Mutating an antibody Fv against a Flavobacterium DUF3850 protein

The target was a DUF3850 domain-containing protein from Flavobacterium: MKHELKIYPEHYRNVLLGLKKVEVRLNNRNYQENDLLLLNEYDPNKQKYTGGQVIRKVDFIIKDVAGLAHNYVVLQISKPL

The starting Fv, numbered sequentially along each chain, was: VH: QVQLVQSGAEVKKPGSSVKVSCKASGYTFDYYIFSWVRQAPGQGLEWMGRINPSYDITNYAQKFQGRVTITADKSTSTAYMELSSLRSEDTAVYYCARQSYEPGTRNYKEYWGQGTTVTVSS VL: QSVLTQPPSASGTPGQRVTISCSGSSSNSDYYSVNWYQQLPGTAPKLLIYDNNKRPRGVPDRFSGSKSGTSASLAISGLQSEDEADYYCAANDLVLQTTVFGGGIKLTVL

Computed backbone of the complex, before any changes:
């Protein structure tokens, strides 16, 4: 499954640099392992998409843990091959 | 309105370096990714690398890794490509191109510079 | 790495329809869109088609693009002598943050 998602500039930069290896998302998409995330950079201050785009693969899904809001998941992500 | 104007032609010796400039106008420079693409005589288009001026993040084609350096100067709205350790097969026309986007689509290279001819000869 | 393969040449006669192909070496083209560039002799490339099938302003509607699976096509209807050019498909690799061009196809109008 492919998911097109908005991502804010700071997080986009950190995903590109390999510093951010997770995405915390409301599970309104029924995310599955091996799904692809197309992350589209959106600048909320300029109210526009910048054209920054990056793809990642969901490796693992963490849910129902303390400190995580109801219906949220943590998606562990990596570069697909 | 959007314009990319490149520096003039260059003749270089093997083993030297070349630095090509691409001055942008008609838009906000650091919002858009720049790519460099070259074309040897009688050959196809070859992507060399890109820069995201907002973050100074670069990505290079594997073939050019270690020889190419792409930079941007936001104050002059100018992108640069420097290629070192020149060889005769680096003789080509070098183009800069600005990425464009439409929400819900993928990016594309809408605006191109006029090209800069670099000749490497002994 | 993504690879885009194009035949080296194609030809057609004025008024006819020609189809130019572009094949991906992997299924990555299902997630990435294909762009098409026209290059007239001695000029910079010009964007012809973006996002598989969209035309920028100023590109005639006789140029059309399509994509099915790993294959993309550029169709030129009502072929004209000025359509004699090189045509390149391209795609972005959103993993590596790179772009790949096909090898190009020389279209001759006879």

All structures here were predicted, and the binding outcomes were computed from their interfaces rather than measured.

The first mutant had aspartate in place of heavy-chain Tyr32, and glutamine, aspartate and tyrosine in place of light-chain Asp30, Tyr31 and Leu94. Predicted binding was greatly reduced. Light-chain Tyr31 and Leu94 had covered the target's Ile55, with the tyrosine also reaching Leu36. Disturbing that hydrophobic patch may have been costly, but the mutant could not be placed reliably and no single mutation could be blamed.

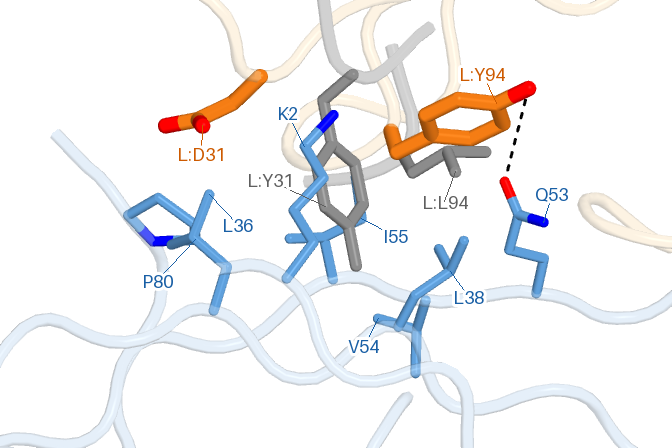
Tyrosine in place of light-chain Leu94 and aspartate in place of light-chain Tyr31 (old side chains gray, new orange), near target Leu36 and Ile55 (blue). Each close-up shows one of several predicted models, with close polar atoms joined by dashes; the description keeps to bonds found in a majority of the models.

Phenylalanine in place of heavy-chain Ile57, with arginine in place of light-chain Leu94, was expected to give a much weaker binder than the start. The isoleucine had rested on target Leu17, and the leucine on target Gln53 and Ile55. The new contacts were uncertain, though a charge would plausibly suit Ile55 poorly.

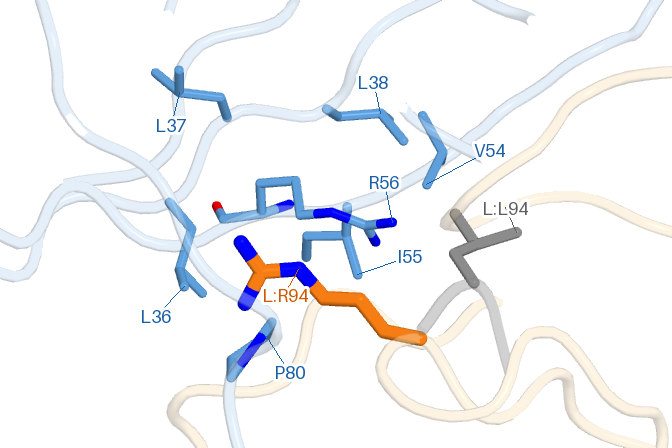
Arginine in place of light-chain Leu94, laid onto the earlier design's pose, near target Val54, Ile55 and Arg56.

With arginine in place of heavy-chain Tyr55 and leucine in place of heavy-chain Asn107, the Fv was far less likely to bind, by the model. The tyrosine had hydrogen-bonded to target Glu41, and the asparagine to target Gly51 and Gln53. Leucine cannot make side-chain hydrogen bonds, but no dependable pose emerged to show what had been lost.

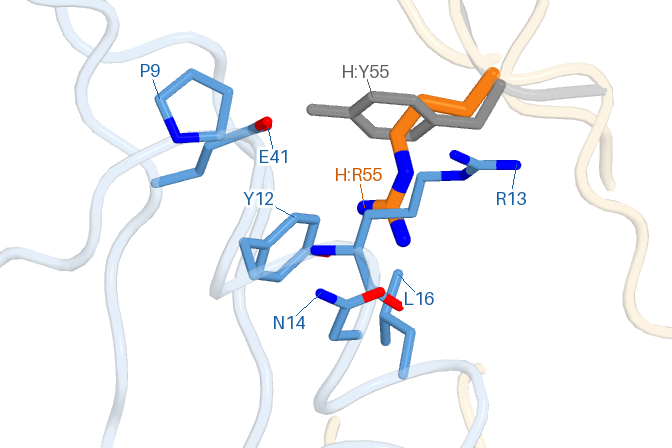
Arginine in place of heavy-chain Tyr55, superimposed on the earlier pose, near target Tyr12, Arg13 and Glu41.

Phenylalanine in place of heavy-chain Tyr55 and glycine in place of light-chain Asp30 were together predicted to be harmful. Phenylalanine lacked the hydroxyl to bond with target Glu41, and glycine may have loosened a backbone that had bonded to target Lys2. The complex was too uncertain to confirm either idea, and the starting design stayed.

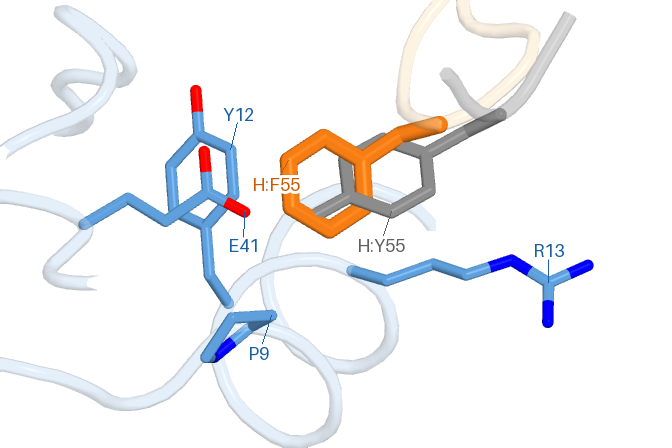
Phenylalanine in place of heavy-chain Tyr55, overlaid on the earlier pose, near target Tyr12, Arg13 and Glu41.

Tyrosine in place of heavy-chain Ile33, with glutamate in place of light-chain Leu96, improved predicted binding. Neither old side chain had made a consistent contact. The tyrosine now lay against target Gly52 and hydrogen-bonded to Glu41, a bond that heavy-chain Tyr55 gave up, while the glutamate formed a salt bridge with target Lys79. Heavy-chain Arg50 and Ser54 also gained hydrogen bonds to target Tyr12 and Lys46. Two idle positions had found polar partners, and both mutations were carried forward in the best design so far.

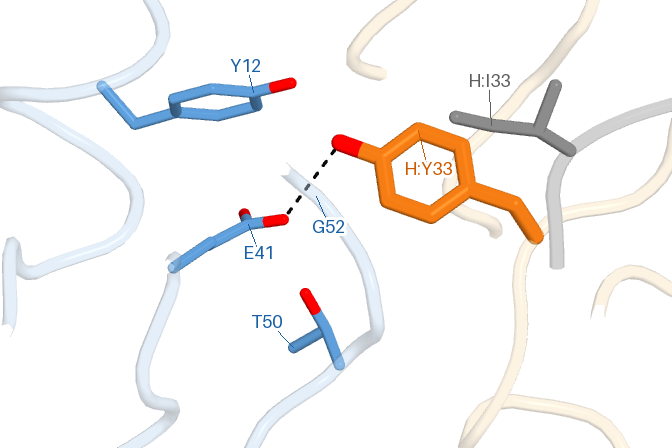
Tyrosine in place of heavy-chain Ile33, near target Glu41, Thr50 and Gly52.

On that background, aspartate in place of heavy-chain Tyr101 and histidine in place of light-chain Tyr31 sharply reduced predicted binding. The heavy-chain ring had lain across target Tyr49, Gly51 and Gln53, and the light-chain ring against target Leu36 and Ile55. Smaller, more polar residues probably covered these surfaces less well, although the mutant gave no trustworthy pose.

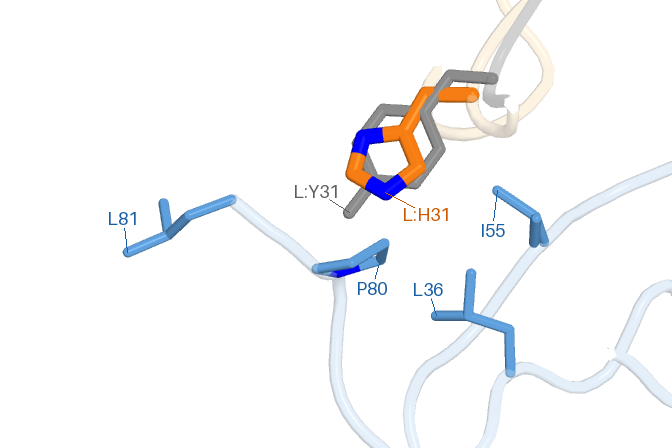
Histidine in place of light-chain Tyr31, near target Leu36, Ile55 and Pro80.

A mutant with only tyrosine in place of heavy-chain Asn52 was expected to be a stronger binder. The asparagine had hydrogen-bonded to target Glu41. The tyrosine bonded to target Asp43 instead and packed against both Asp43 and Thr50, while heavy-chain Tyr55 gained a bond to target Asn45. The ring seemed to add buried surface while still supplying a polar contact, and this became the best design so far.

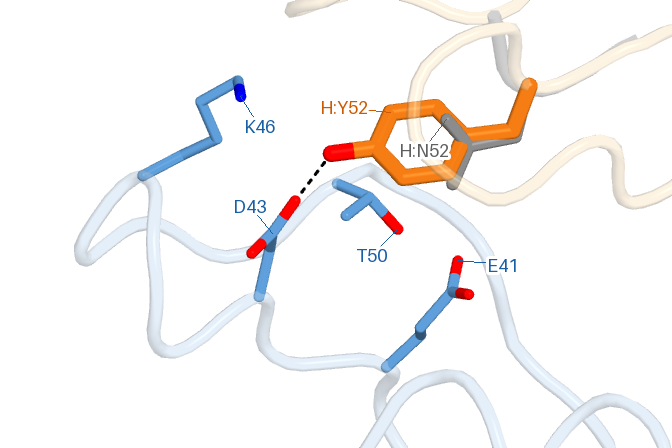
Tyrosine in place of heavy-chain Asn52, near target Glu41, Asp43 and Thr50.

Tyrosine in place of heavy-chain Ile57 and asparagine in place of light-chain Gln97 made the Fv more likely to bind, by the model. The tyrosine kept the contacts with target Pro9 and Arg13 and added Glu10. The shorter amide preserved the hydrogen bonds to target Tyr12 and the Gln53 backbone, and heavy-chain Tyr55 picked up one to target Asp43. The two contributions could not be separated, and both mutations joined the best design so far.

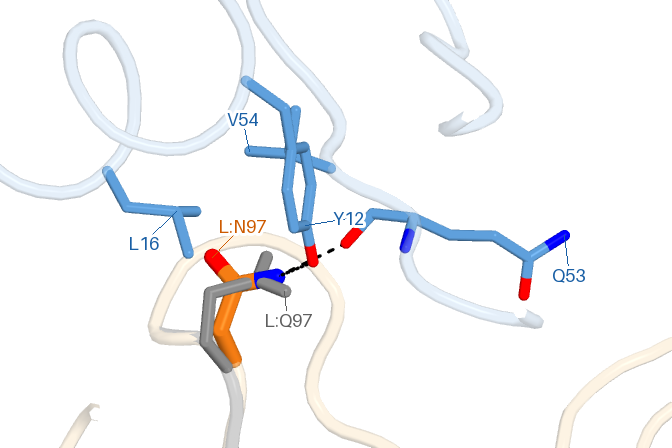
Asparagine in place of light-chain Gln97, near target Tyr12, Leu16 and Gln53.

The next mutant had isoleucine in place of heavy-chain Tyr57, and glutamate, leucine and glutamine in place of light-chain Asp30, Glu96 and Asn97. Its predicted binding was reduced. The salt bridge to target Lys79 disappeared and the isoleucine only grazed the target, whereas light-chain positions 30 and 97 behaved as before. Either loss could have contributed.

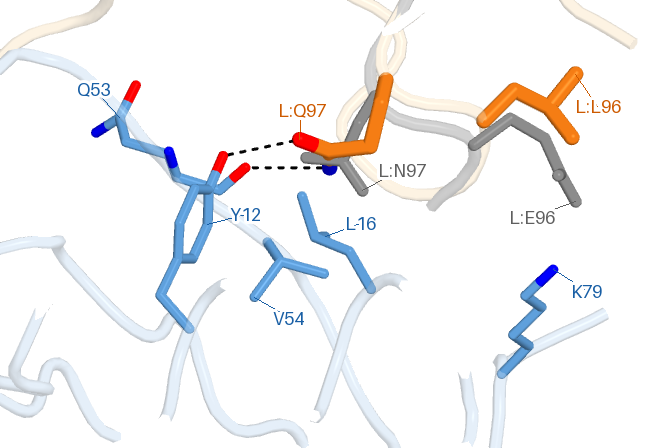
Glutamine and leucine in place of light-chain Asn97 and Glu96, near target Tyr12, Gln53 and Lys79.

Threonine in place of heavy-chain Tyr33, paired with leucine in place of light-chain Glu96, was predicted to be harmful. Threonine, apparently too short, lost the hydrogen bond to target Glu41 and the packing against Thr50 and Gly52. Leucine again gave up the salt bridge to target Lys79.

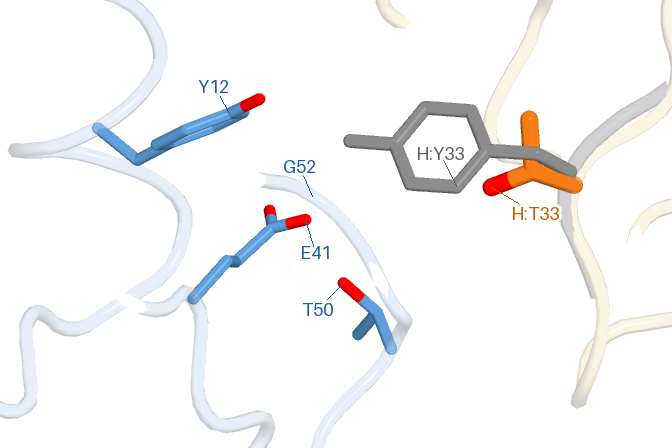
Threonine in place of heavy-chain Tyr33, near target Glu41, Thr50 and Gly52.

When threonine in place of heavy-chain Tyr33 came with aspartate in place of light-chain Leu94, a much weaker binder was expected. The threonine merely brushed target Thr50. The aspartate kept the backbone hydrogen bond to target Ile55 but set a charge against its hydrophobic side chain, which may explain why this pair fared worse than the previous one.

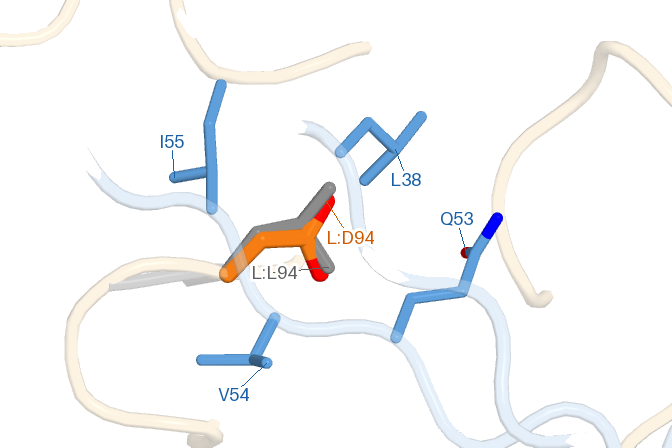
Aspartate in place of light-chain Leu94, near target Leu38, Gln53 and Ile55.

Asparagine in place of light-chain Tyr31 and tyrosine in place of light-chain Asn97 left predicted binding essentially unchanged. The asparagine scarcely reached target Lys2, where the old ring had packed. The new tyrosine touched target Leu16 but made neither of the hydrogen bonds to Tyr12 and Gln53. The contacts did not explain why these losses were tolerated, and the mutant was not kept.

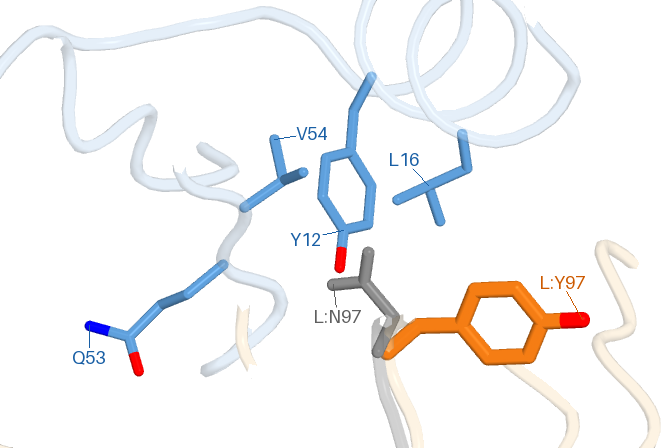
Tyrosine in place of light-chain Asn97, near target Tyr12, Leu16 and Gln53.

Glutamate in place of heavy-chain Tyr31, with isoleucine in place of heavy-chain Tyr57, was predicted to be harmless but no help. The glutamate stayed against target Lys46 and traded the tyrosine's contacts with Lys48 for a salt bridge. The isoleucine held target Pro9 and Arg13, while heavy-chain Tyr55 took over the contact with target Glu10. These exchanges seemed to balance, and the best design so far stood.

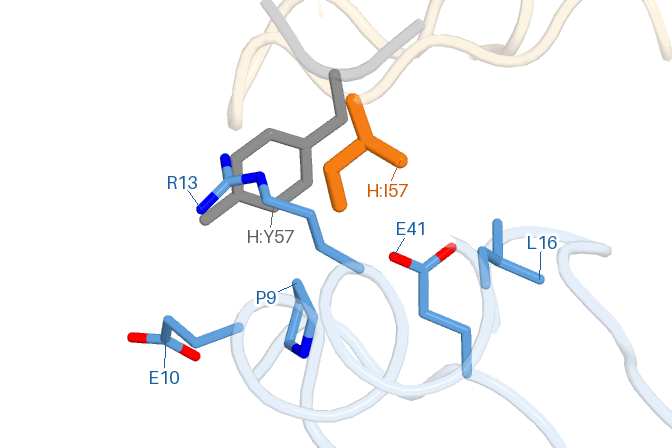
Isoleucine in place of heavy-chain Tyr57, near target Pro9, Glu10 and Arg13.

With leucine in place of light-chain Tyr31, the Fv was about as likely to bind, by the model. Packing shifted from target Lys2 to Ile55, and light-chain Asn97 lost its bond to the target's Gln53 backbone. An aromatic ring thus seemed unnecessary here on this background, though the tyrosine was retained.

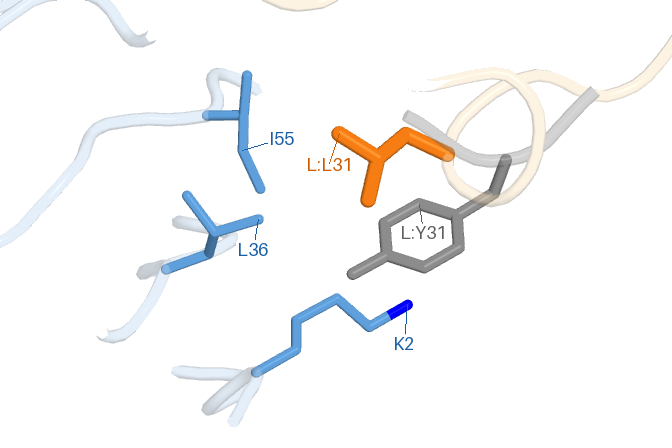
Leucine in place of light-chain Tyr31, near target Lys2, Leu36 and Ile55.

Serine in place of heavy-chain Tyr31 and phenylalanine in place of light-chain Asp30 made little difference to predicted binding. Serine kept the contact with target Lys46 and the backbone hydrogen bond to Lys48. Phenylalanine reached target Leu36 and Ile55, perhaps offsetting hydrogen bonds lost elsewhere. Neither mutation was carried forward.

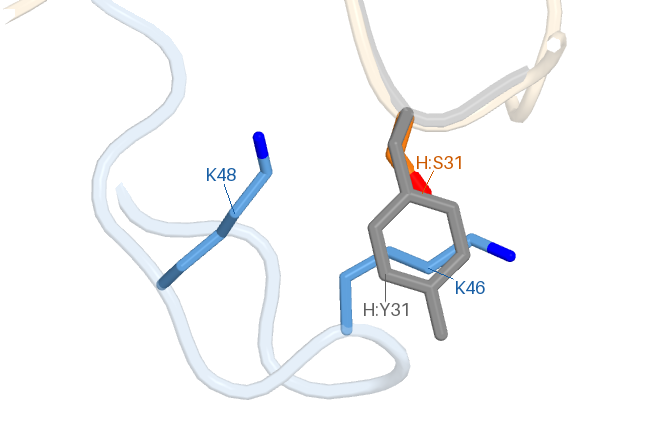
Serine in place of heavy-chain Tyr31, near target Lys46 and Lys48.

Asparagine in place of light-chain Leu94, on its own, reduced predicted binding. It retained the backbone bond and packing with target Ile55 and also touched Gln53, while heavy-chain Tyr101 lost contact with target Thr50. Since the local contacts survived, the likely cost was burying a polar group where leucine had offered a hydrophobic surface, as suspected for aspartate.

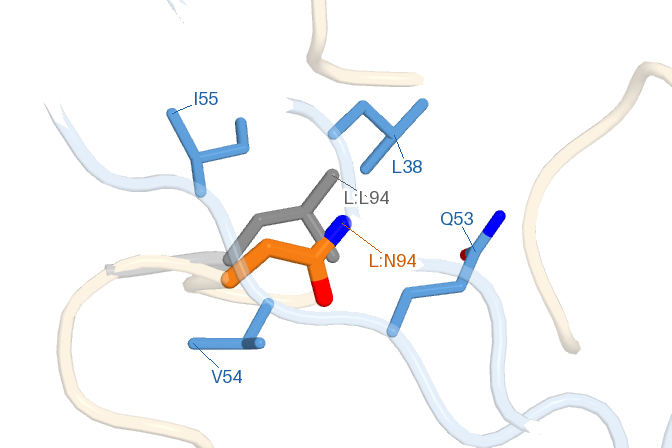
Asparagine in place of light-chain Leu94, near target Leu38, Gln53 and Ile55.

Another mutant carried glutamate in place of heavy-chain Tyr31, isoleucine in place of heavy-chain Tyr57, and leucines in place of heavy-chain Phe34 and Lys109. The set was predicted to be helpful and gave the best design so far. The glutamate formed a salt bridge with target Lys48, and the isoleucine sat against target Pro9, Tyr12 and Arg13. Those two mutations had been neutral as a pair, which pointed to one or both leucines in this combination. Neither leucine consistently touched the target, so any effect was presumably indirect, perhaps through loop positioning.

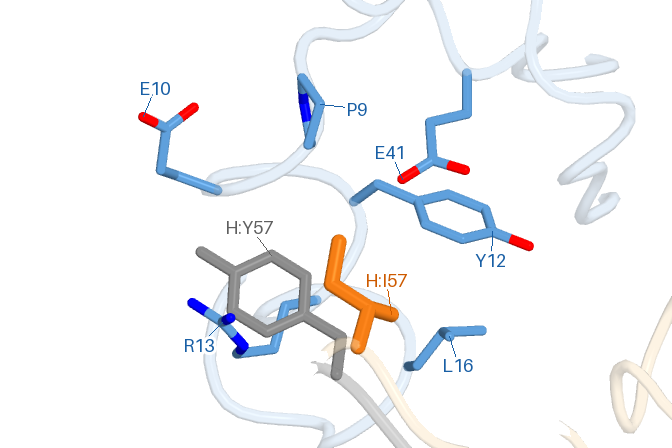
Isoleucine in place of heavy-chain Tyr57, near target Pro9, Tyr12 and Arg13.

Methionine in place of heavy-chain Tyr55, with tyrosine in place of light-chain Asp30, was expected to make a weaker binder. Heavy-chain Tyr55 had spanned target Pro9, Glu10 and Asp43 and hydrogen-bonded to Arg13 and Asn45, whereas methionine kept only Pro9. The light-chain position had little contact before or after, so the missing ring was the likelier cause, though it was not tested alone.

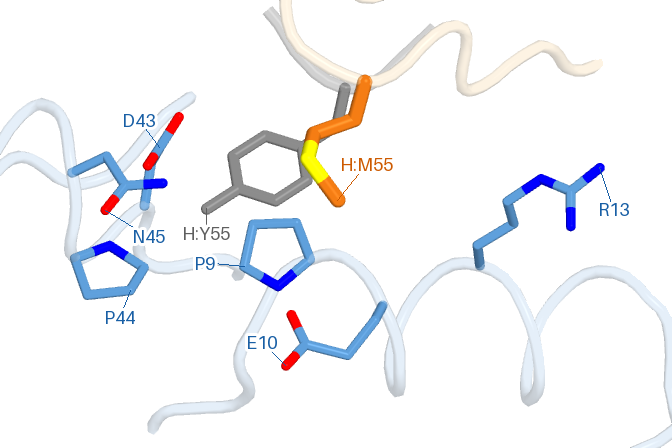
Methionine in place of heavy-chain Tyr55, near target Pro9, Glu10, Asp43 and Asn45.

The best design overall was therefore the mutant with the two heavy-chain leucines, and its predicted binding was greatly improved over the start, with a confidently modelled interface. Its new residues were heavy-chain Glu31, Tyr33, Leu34, Tyr52 and Leu109, and light-chain Glu96 and Asn97.

Its sequence was: VH: QVQLVQSGAEVKKPGSSVKVSCKASGYTFDEYYLSWVRQAPGQGLEWMGRIYPSYDITNYAQKFQGRVTITADKSTSTAYMELSSLRSEDTAVYYCARQSYEPGTRNYLEYWGQGTTVTVSS VL: QSVLTQPPSASGTPGQRVTISCSGSSSNSDYYSVNWYQQLPGTAPKLLIYDNNKRPRGVPDRFSGSKSGTSASLAISGLQSEDEADYYCAANDLVENTTVFGGGIKLTVL

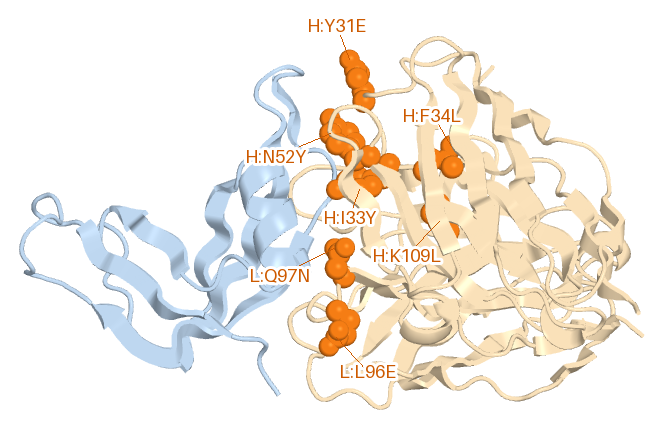
The whole final complex, with the target pale blue, the binder pale orange and side chains that differ from the start as orange spheres.

Against this target, the predictions favored heavy-chain tyrosines that combined packing with hydrogen bonding: Tyr33 at target Glu41, Tyr52 at target Asp43 and Thr50, and Tyr55 between target Pro9 and Asn45. Heavy-chain Tyr101 added a ring over target Tyr49 to Gly51. Of these, only Tyr52 was tested alone. In the light chain, they favored hydrophobic Leu94 against target Ile55, held by a backbone hydrogen bond, and acidic Glu96 opposite target Lys79. Between them, the unmutated light-chain Val95 packed against target Lys79 and Pro80.

The model allowed more freedom elsewhere. Heavy-chain position 31 accepted tyrosine, serine or glutamate, heavy-chain 57 took isoleucine or tyrosine, and light-chain 30, 31 and 97 tolerated some changes in later designs. Positions away from the target also seemed worth varying. The predictions argued against polar or charged residues at light-chain 94 and against combinations that removed the salt bridge to target Lys79 or the tyrosines at heavy-chain 33, 55 and 101.